User: A glutamate on one of the target's helices faces both chains of this antibody Fv. The target is a SPOR domain-containing protein from a Gammaproteobacteria bacterium.

Target sequence: MVGLPSGWVVRVGVFQIPENAKKRRSLLDENGFNVNLEETKLNGKTAIRVFLGPFSTEEEAERMKARAVMVTNDKAFVARYP

Starting design: VH: QVQLVQSGAEVKKPGSSVKVSCKASGGTRNILRTSWVRQAPGQGLEWMGWIAPLTGKKNYAQKFQGRVIITADESSNTAYMELNSLKSEDTAVYYCAKKQVERDSKGLPIILGGFGIWGQGTMVTVSS VL: DIVLTQTPLSLPVSLGDQASISCRSSQSLVDIDGDTQLHWYLQKPGQSPKLLIYKASDRASGVPDRFSGSGSGTDFTLKISRVEAEDLGVYFCSQDLNYRQLTFGAGTKLELK

The two are predicted to dock like this:
């Protein structure tokens, strides 16, 4: 996303149905995470990626990943941003 | 089903402090942002602040900046609200509240909106 | 701060009446996702508030269908199609847009004539 600093993010889902991305954002925002959405592609179709951060270190992102998984009960992945 | 149980009523003198506890029980999953709301006798509801324990984030209502301290202890599933420099106008019932969590069709937790879970309230009386 | 103005402040009714309560916001309550962050509560004497309606129009679990919420943007209405004795109490609207400064309306007391 334009305007976000580089760093480490926690990807917490990619959704083709916008309502599901909104539900994911709402759940994580309720827990105080800094939640961002960006447009992407999934199997050639428009989708919405939901991610946390950026965080300044990979170690911080890994800790936040663990906490996010506790909340979502779903997979999450640490990645570079952009 | 999550229940919020608050500490008992308190009588305080002006200038002192009070610390009210709010323990979540009956399900520890999704110990979410806890908000504190007060209600003076015969008056409306007034939000004081919240804490998000998983991330450590807090936010206070401007009216209470400098007087309120909201904390949480994840190990005991308990949130606390401390109000300092008490005045007679701080006499109120103090509530903790959380949003309700439900499951979607895949069994994953989602937030509905609004405060669906409230503590029983803690009466704090400030008098000489 | 977002100000919520409720009208009326007192609403005398007979059982079986339709009741309508207004909440007006000083700013739009539509968030970035298009959800309206306006909620309604009922507080009975000596009790904690109880959530009735969230996101302007969605009924909370266990709330009878005689309660309905409507509106968008800045103007919102809570309707009770046929008032029952258990519906008496004080109704509050509330907003939590962006989690910065949550606010409540002043309340509307629904009471018997």
């Amino acid at each position: 996303m334009v305007g976000l600093p580089s760093g480490w993010v926690v990807r917490v889902g990619v959704f083709q149905i916008p309502e599901n991305a909104k539900k994911r954002r709402s759940l994580l925002d309720e827990n105080g995470f800094n939640v961002n959405l960006e447009e992407t592609k999934l199997n050639g179709k428009t989708a919405i990626r939901v991610f946390l951060g950026p965080f300044s270190t990979e170690e911080e992102a890994e800790r936040m990943k663990a906490r996010a998984v506790m909340v979502t009960n779903d997979k999450a992945f640490v990645a570079r941003y952009p | 089903q999550v229940q919020l149980v608050q500490s008992g009523a308190e009588v305080k003198k002006p200038g002192s402090s009070v610390k009210v506890s709010c323990k979540a029980s009956g399900g520890t999953r999704n110990i979410l942002r806890t908000s504190w709301v007060r209600q003076a006798p015969g008056q409306g509801l007034e939000w004081m602040g919240w804490i998000a324990p998983l991330t450590g984030k807090k936010n206070y209502a401007q009216k209470f900046q400098g007087r309120v301290i909201i904390t949480a202890d994840e190990s005991s599933n308990t949130a606390y609200m401390e109000l300092n420099s008490l005045k007679s106008e701080d006499t109120a019932v103090y509530y903790c509240a959380k949003k309700q969590v439900e499951r979607d069709s895949k069994g994953l937790p989602i937030i509905l909106g609004g405060f669906g879970i409230w503590g029983q309230g803690t009466m704090v009386t400030v008098s000489s | 701060d977002i100000v919520l103005t409720q009208t009326p402040l007192s609403l005398p009714v007979s059982l079986g009446d339709q009741a309508s309560i207004s909440c007006r916001s000083s700013q739009s309550l539509v968030d970035i996702d298009g959800d309206t962050q306006l909620h309604w509560y009922l507080q009975k004497p000596g009790q904690s508030p109880k959530l009735l309606i969230y996101k302007a129009s969605d009924r909370a679990s266990g709330v009878p269908d005689r309660f309905s919420g409507s509106g968008s943007g800045t103007d919102f209405t809570l309707k009770i199609s046929r008032v029952e004795a258990e519906d008496l109490g004080v109704y509050f609207c509330s907003q939590d847009l962006n989690y910065r400064q949550l606010t409540f309306g002043a309340g509307t007391k629904l009471e018997l004539k």

How does the antibody meet that glutamate?

Reply: It is Glu30, which forms salt bridges with VH Arg33 and VH Lys99 and a hydrogen bond with VL Tyr99. Numbering is sequential along each chain, and residues without VH or VL belong to the target. Every structure and effect here is computed by modelling the interface, not measured.

User: What happens with VH isoleucine 111 to phenylalanine and VL aspartate 33 to glutamine?

Reply: The pair ranks lower than the starting design. VH Phe111 in CDR-H3 adds Ser26 to its contacts with Leu27 and Glu30, but its neighbors lose their packing on Lys23 and Thr72. In CDR-L1, neutral glutamine trades a salt bridge to Arg25 for a hydrogen bond and loses a backbone bond to Lys22. Crowding or lost charge could be responsible.

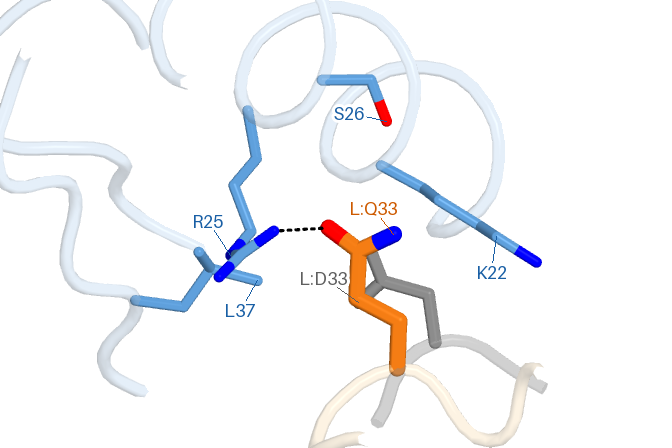
VL aspartate 33 to glutamine near Lys22 and Arg25, with the old side chain gray, the new one orange and target residues blue. Here and below, any dashes link polar atoms that lie close in one sampled model; only those that persist from model to model count as bonds in the text.

User: And VH arginine 33 to tyrosine with VH leucine 54 to serine?

Reply: This ranks far worse. VH Arg33 in CDR-H1 had bonded to Glu30's carboxylate and the backbone of Asp29 and Glu30, while VH Leu54's backbone bonded to Arg67. The variant has no reliable modelled pose, so its contacts are unknown.

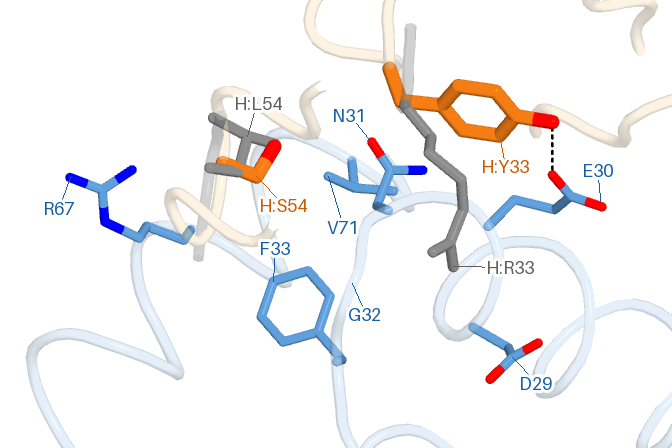
VH arginine 33 to tyrosine and leucine 54 to serine, with Asp29, Glu30 and Arg67.

User: What about VH proline 109 to leucine and VL tyrosine 99 to phenylalanine?

Reply: Together they are predicted to boost binding and become the current lead. VH Leu109 keeps Thr72 but leaves Leu27, and VH Ile111 gains Ser26. VL Phe99 in CDR-L3 still rests on Asp29, without the hydroxyl that bonded to Glu30. That bond appears dispensable, though the contacts don't clearly explain the gain.

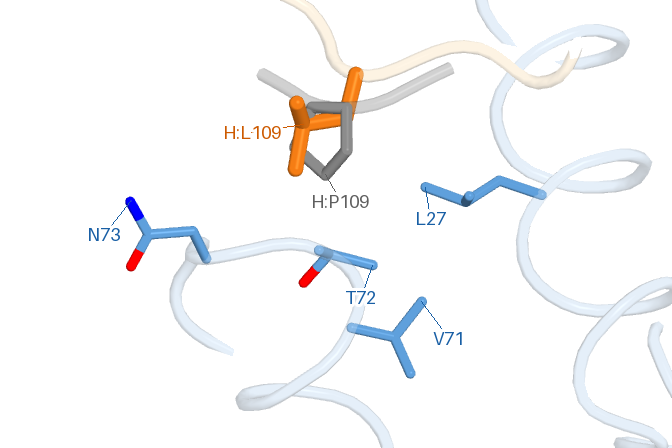
VH proline 109 to leucine near Leu27 and Thr72.

User: Next, VH arginine 103 to lysine and VH leucine 108 to histidine?

Reply: The step is computed to be unfavorable. VH Lys103 loses a faint contact with Asn73. VH Leu108 lay against Asn20 and Lys23, whereas the more polar histidine only grazes Arg24 and Asp74, so lost packing is a plausible cause.

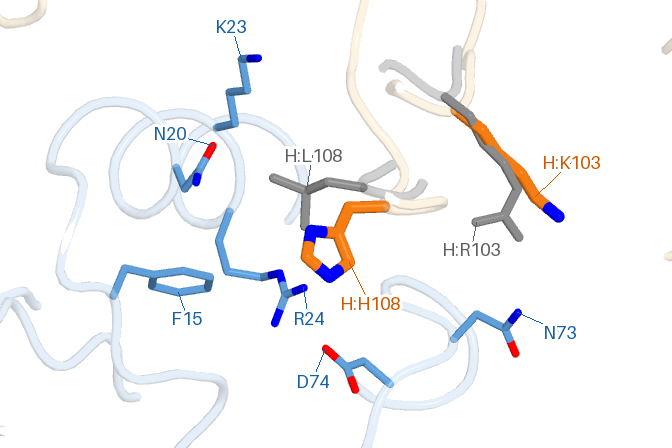
VH leucine 108 to histidine and arginine 103 to lysine, with Asn20, Lys23 and Asn73.

User: How do VH lysine 57 to histidine and VH arginine 103 to leucine fare?

Reply: They rank below the current lead. VH His57 in CDR-H2 preserves the packing and hydrogen bond to Gly32, and VH Leu103 loses only a brush with Asn73. VL Asp35 even gains a salt bridge to Lys22, leaving the decline unexplained.

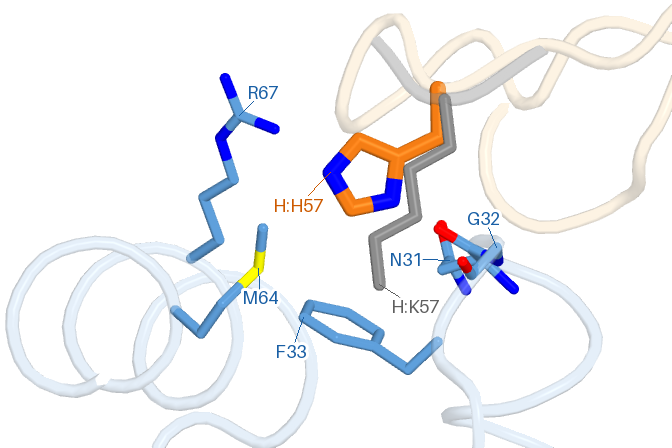
VH lysine 57 to histidine near Gly32, with the old binder overlaid on the new pose.

User: And VH lysine 99 to arginine with VL leucine 102 to tyrosine?

Reply: The ranking is essentially unchanged, so the lead stays. VH Arg99 retains the packing and salt bridge with Glu30, suggesting either positive side chain serves. VL position 102 has no stable target contact either way.

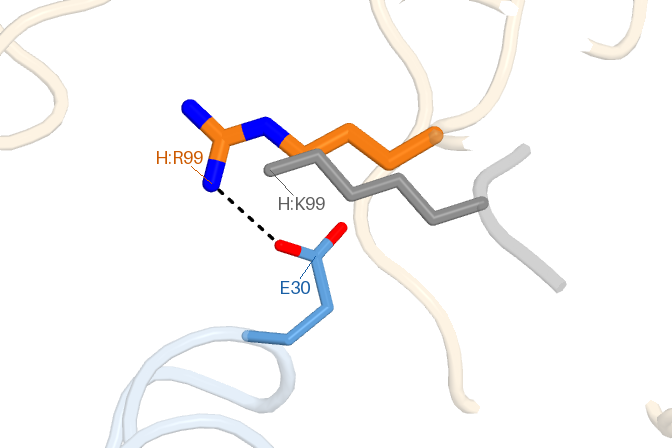
VH lysine 99 to arginine beside Glu30.

User: What of VH arginine 29 to tyrosine and VH asparagine 30 to methionine?

Reply: These CDR-H1 mutations are predicted to diminish binding. VH Arg29 packed against Met70, while the stiffer tyrosine just skims Val71. VH position 30 stays off the target, and VH Ile111 loses Ser26. Reduced packing may account for it.

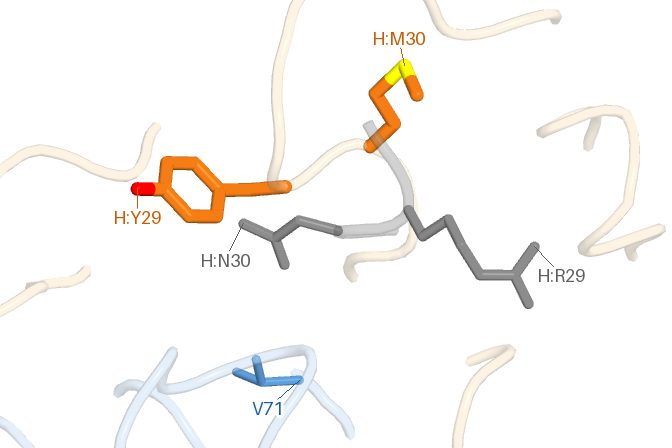
VH arginine 29 to tyrosine and asparagine 30 to methionine near Val71, with the old binder overlaid on the new pose.

User: Suppose we take VH asparagine 30 to isoleucine and VH leucine 54 to tyrosine?

Reply: That ranks worse. VH Tyr54 spreads over Arg67, Met70 and Val71 but gives up packing on Asn31 and the backbone bond to Arg67. VH Ile30 makes no lasting contact. The added surface may not repay the lost bond.

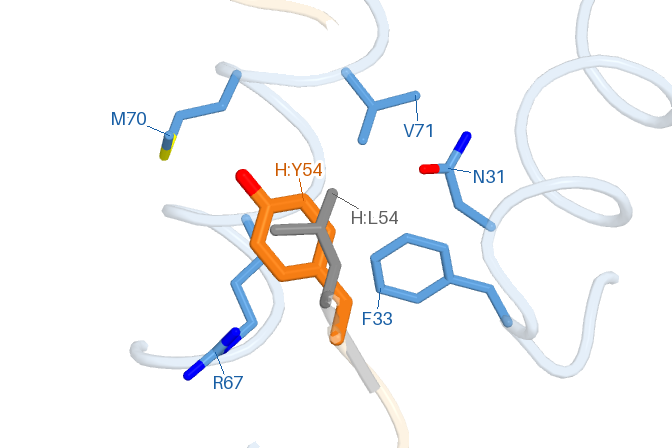
VH leucine 54 to tyrosine among Asn31, Arg67, Met70 and Val71.

User: What about VH alanine 52 to glycine and VH lysine 57 to glutamate?

Reply: The result is computed to be strongly unfavorable, with no dependable pose. VH Ala52 lightly touched Asn31 and Gly32, and VH Lys57 bonded to Gly32's backbone. Glutamate cannot donate that bond, and glycine may loosen the loop, but their effects can't be separated.

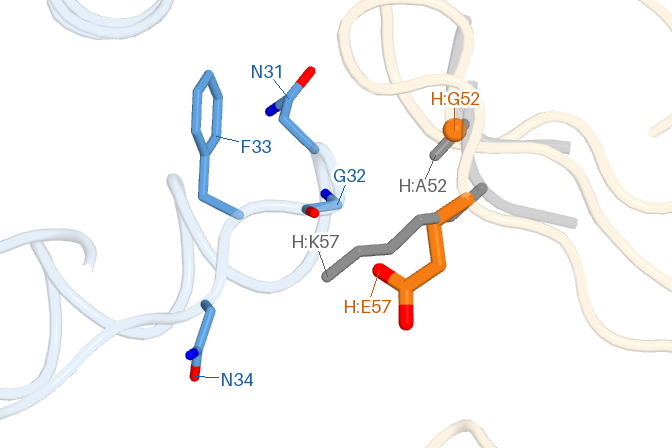
VH lysine 57 to glutamate and alanine 52 to glycine, with Asn31 and Gly32.

User: And VH arginine 33 to tyrosine alongside VH lysine 106 to histidine?

Reply: It ranks lower. VH Tyr33 packs against Glu30 and hydrogen bonds to it, but the salt bridge and the bonds to the target backbone disappear. VH position 106 merely swaps a glancing contact with Ile17 for Asn20, making the lost arginine the likelier cause.

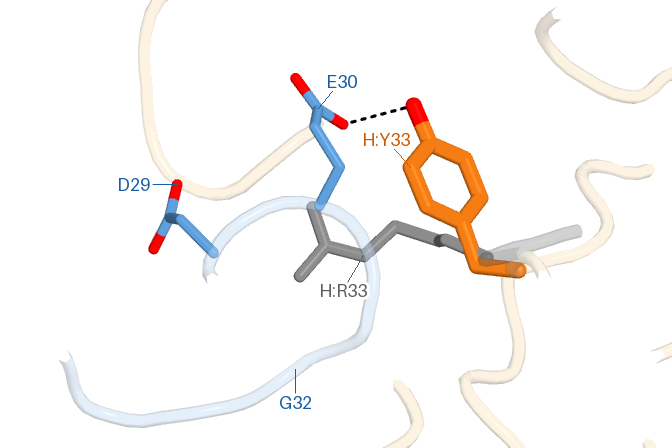
VH arginine 33 to tyrosine beside Asp29 and Glu30.

User: What if VH arginine 33 to tyrosine comes with VH lysine 57 to glutamine?

Reply: Binding is predicted to diminish. VH Tyr33 now hardly reaches Glu30 and Asn31, and VH Gln57 rests on Gly32 without the hydrogen bond. VL Asp96 also ends up near Glu30, where the like charges probably repel.

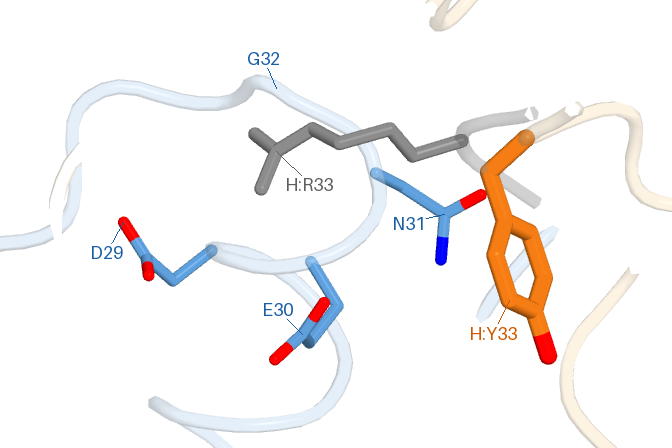
VH arginine 33 to tyrosine near Glu30 and Asn31.

User: How about VH leucine 109 to tyrosine and VL aspartate 33 to glycine?

Reply: This step ranks much lower. VH Tyr109 extends from Thr72 to Val71 and Asn73, and new hydrogen bonds form with Asn34 and Asn73. VL Gly33 bonds to Lys22 through its backbone but loses the packing there and the salt bridge to Arg25. Both replacements of this aspartate accompany declines, hinting that its charge matters.

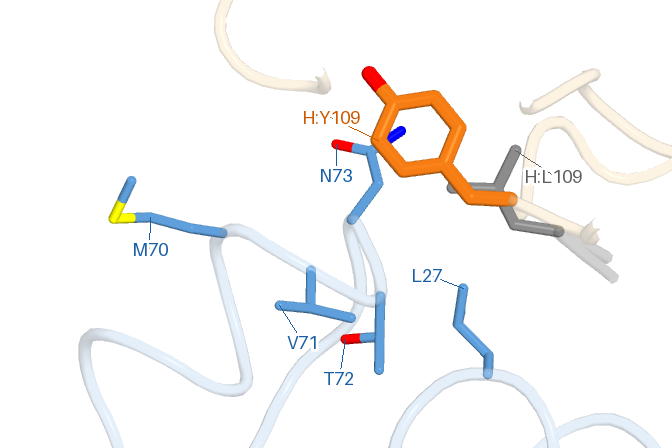
VH leucine 109 to tyrosine near Val71, Thr72 and Asn73.

User: Then VH isoleucine 111 to valine with VL leucine 102 to tyrosine?

Reply: The combination ranks higher and becomes the current lead. VH Val111 covers Ser26, Leu27 and Glu30 as isoleucine did, while VL Tyr102 remains off the target. A smaller side chain may fit the helix more comfortably, but the contacts don't show which mutation helps.

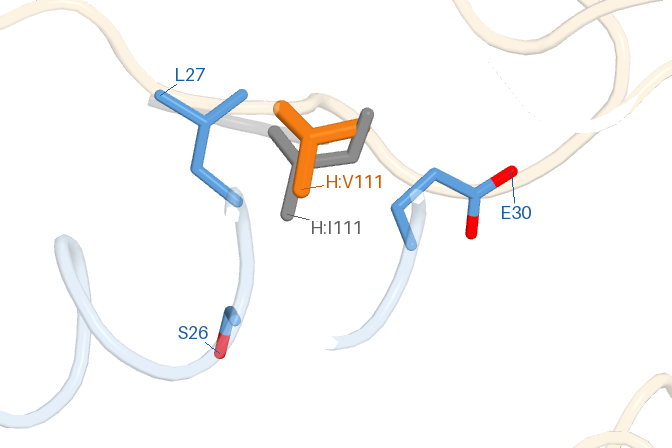
VH isoleucine 111 to valine against Ser26, Leu27 and Glu30.

User: What do VH arginine 33 to leucine and VH leucine 109 to methionine do?

Reply: They are computed to be unfavorable. VH Leu33 keeps packing and a backbone-to-backbone bond with Glu30, but its nonpolar side chain cannot replace arginine's hydrogen bonds. VH Met109 leaves Thr72 for fleeting contact with Lys23 and Leu27, and VH Val111 loses Ser26.

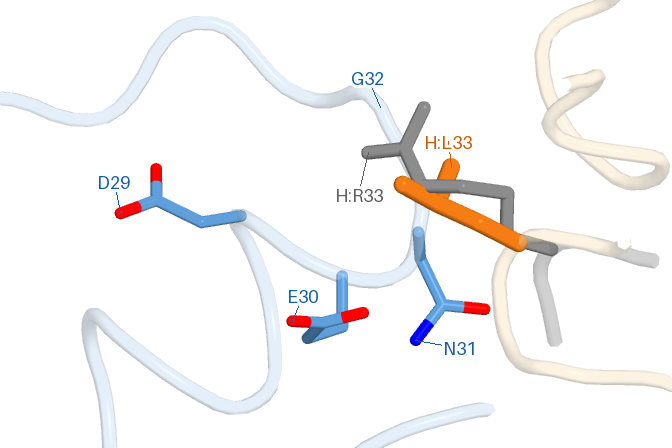
VH arginine 33 to leucine near Asp29 and Glu30.

User: And VH proline 53 to phenylalanine with VL isoleucine 32 to proline?

Reply: The design ranks worse. Only marginal contacts vanish, VH Pro53's with Arg67 and VL Ile32's with Arg25. Removing one proline and adding another could reshape these loops, though the contacts don't establish that.

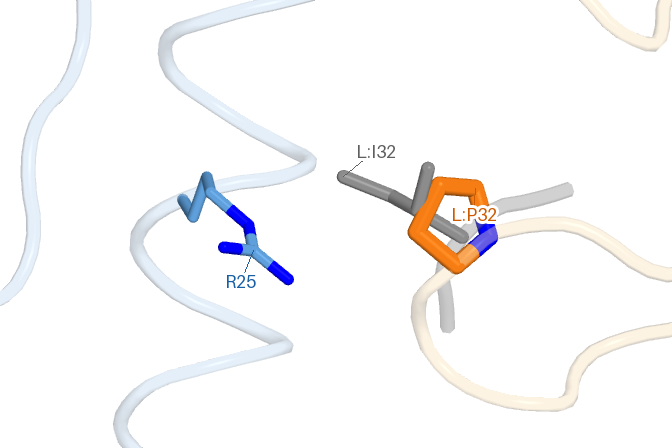
VL isoleucine 32 to proline near Arg25.

User: What about VH leucine 32 to glycine and VH lysine 106 to aspartate?

Reply: This pair is predicted to boost binding and takes over as the current lead. Where leucine only brushed Glu30 and Asn31, VH Gly32 makes a backbone hydrogen bond to Asn31, and VH Arg33 gains backbone bonds to Glu30. VH Asp106 newly grazes Asn20, while VH Leu109 loses Thr72. Glycine may let the loop settle closer, though it isn't tested alone.

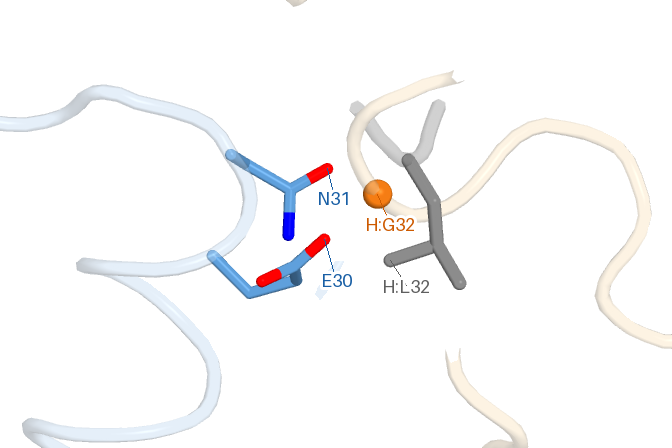
VH leucine 32 to glycine beside Glu30 and Asn31.

User: And VH glycine 32 to aspartate with VL phenylalanine 99 to tryptophan?

Reply: They rank about level with the lead, which stays. The newly gained backbone bonds to Asn31 and Glu30 disappear. VL Trp99 keeps Asp29 and trades packing on Glu30 for a hydrogen bond, while CDR-H3 gains contacts with Phe15, Asn20 and Leu27. These changes may offset each other.

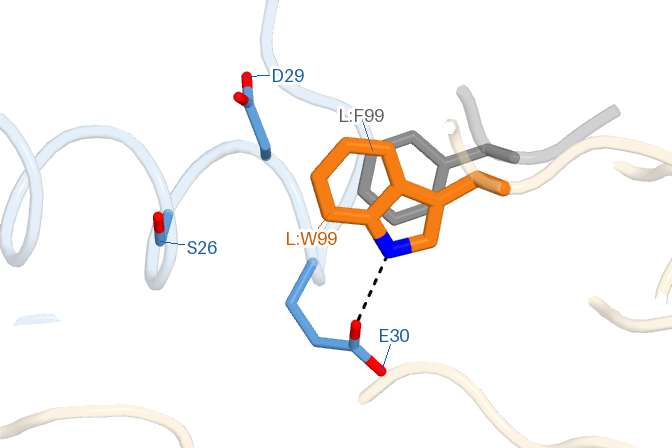
VL phenylalanine 99 to tryptophan near Asp29 and Glu30.

User: What about VH leucine 54 to glutamate and VL phenylalanine 99 to glutamate?

Reply: Predicted binding is much the same, and the lead is kept. VH Glu54 exchanges packing on Arg67 for a backbone bond to it and packing on Asn31 and Val71. VL Glu99 loses the ring's packing and puts a like charge beside Asp29. VH Arg33 gains a salt bridge to Asp29, but the VH Lys57 bond to Gly32 and VL Asp35 bridge to Lys22 go, so gains and losses may cancel.

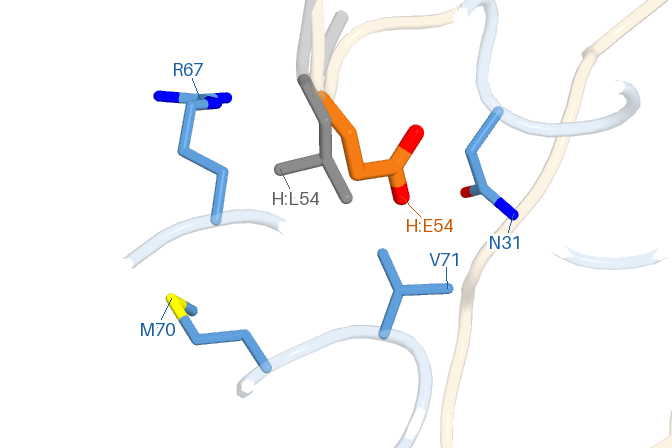
VH leucine 54 to glutamate among Asn31, Arg67 and Val71.

User: Which design comes out best?

Reply: The current lead, which ranks far better than the start and has a confidently predicted interface. It carries VH Gly32, Asp106, Leu109 and Val111, with VL Phe99 and Tyr102.

Final design: VH: QVQLVQSGAEVKKPGSSVKVSCKASGGTRNIGRTSWVRQAPGQGLEWMGWIAPLTGKKNYAQKFQGRVIITADESSNTAYMELNSLKSEDTAVYYCAKKQVERDSDGLLIVLGGFGIWGQGTMVTVSS VL: DIVLTQTPLSLPVSLGDQASISCRSSQSLVDIDGDTQLHWYLQKPGQSPKLLIYKASDRASGVPDRFSGSGSGTDFTLKISRVEAEDLGVYFCSQDLNFRQYTFGAGTKLELK

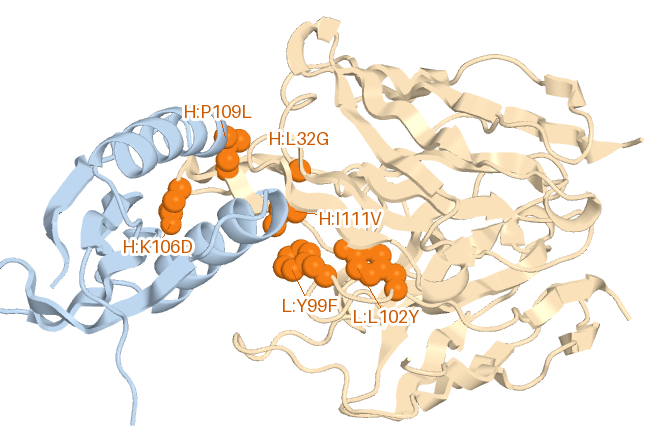
The final complex, with the target pale blue, the binder pale orange and side chains that differ from the start as orange spheres.

User: So what does this target want from a binder?

Reply: The predictions favor positive charge around Glu30, from arginine at VH 33 and lysine or arginine at VH 99. They favor acidic partners for the target's basic residues: VL Asp33 for Arg25, VL Asp35 for Lys22, VH Asp104 for Lys23 and VH framework Glu74 for Arg67, although of these only VL Asp33 is varied.

Aliphatic side chains at VH 108 to 111 suit the helix face from Asn20 to Glu30. VH Gly32, Thr55 and Lys57 supply hydrogen bonds at Asn31 and Gly32, and phenylalanine at VL 99 covers Asp29, though that position seems tolerant.

The predictions argue against replacing VH Arg33, VH Lys57 or VL Asp33, and against aromatic rings at VH 54, 108, 109 or 111. Since every step pairs two mutations, each preference remains an inference.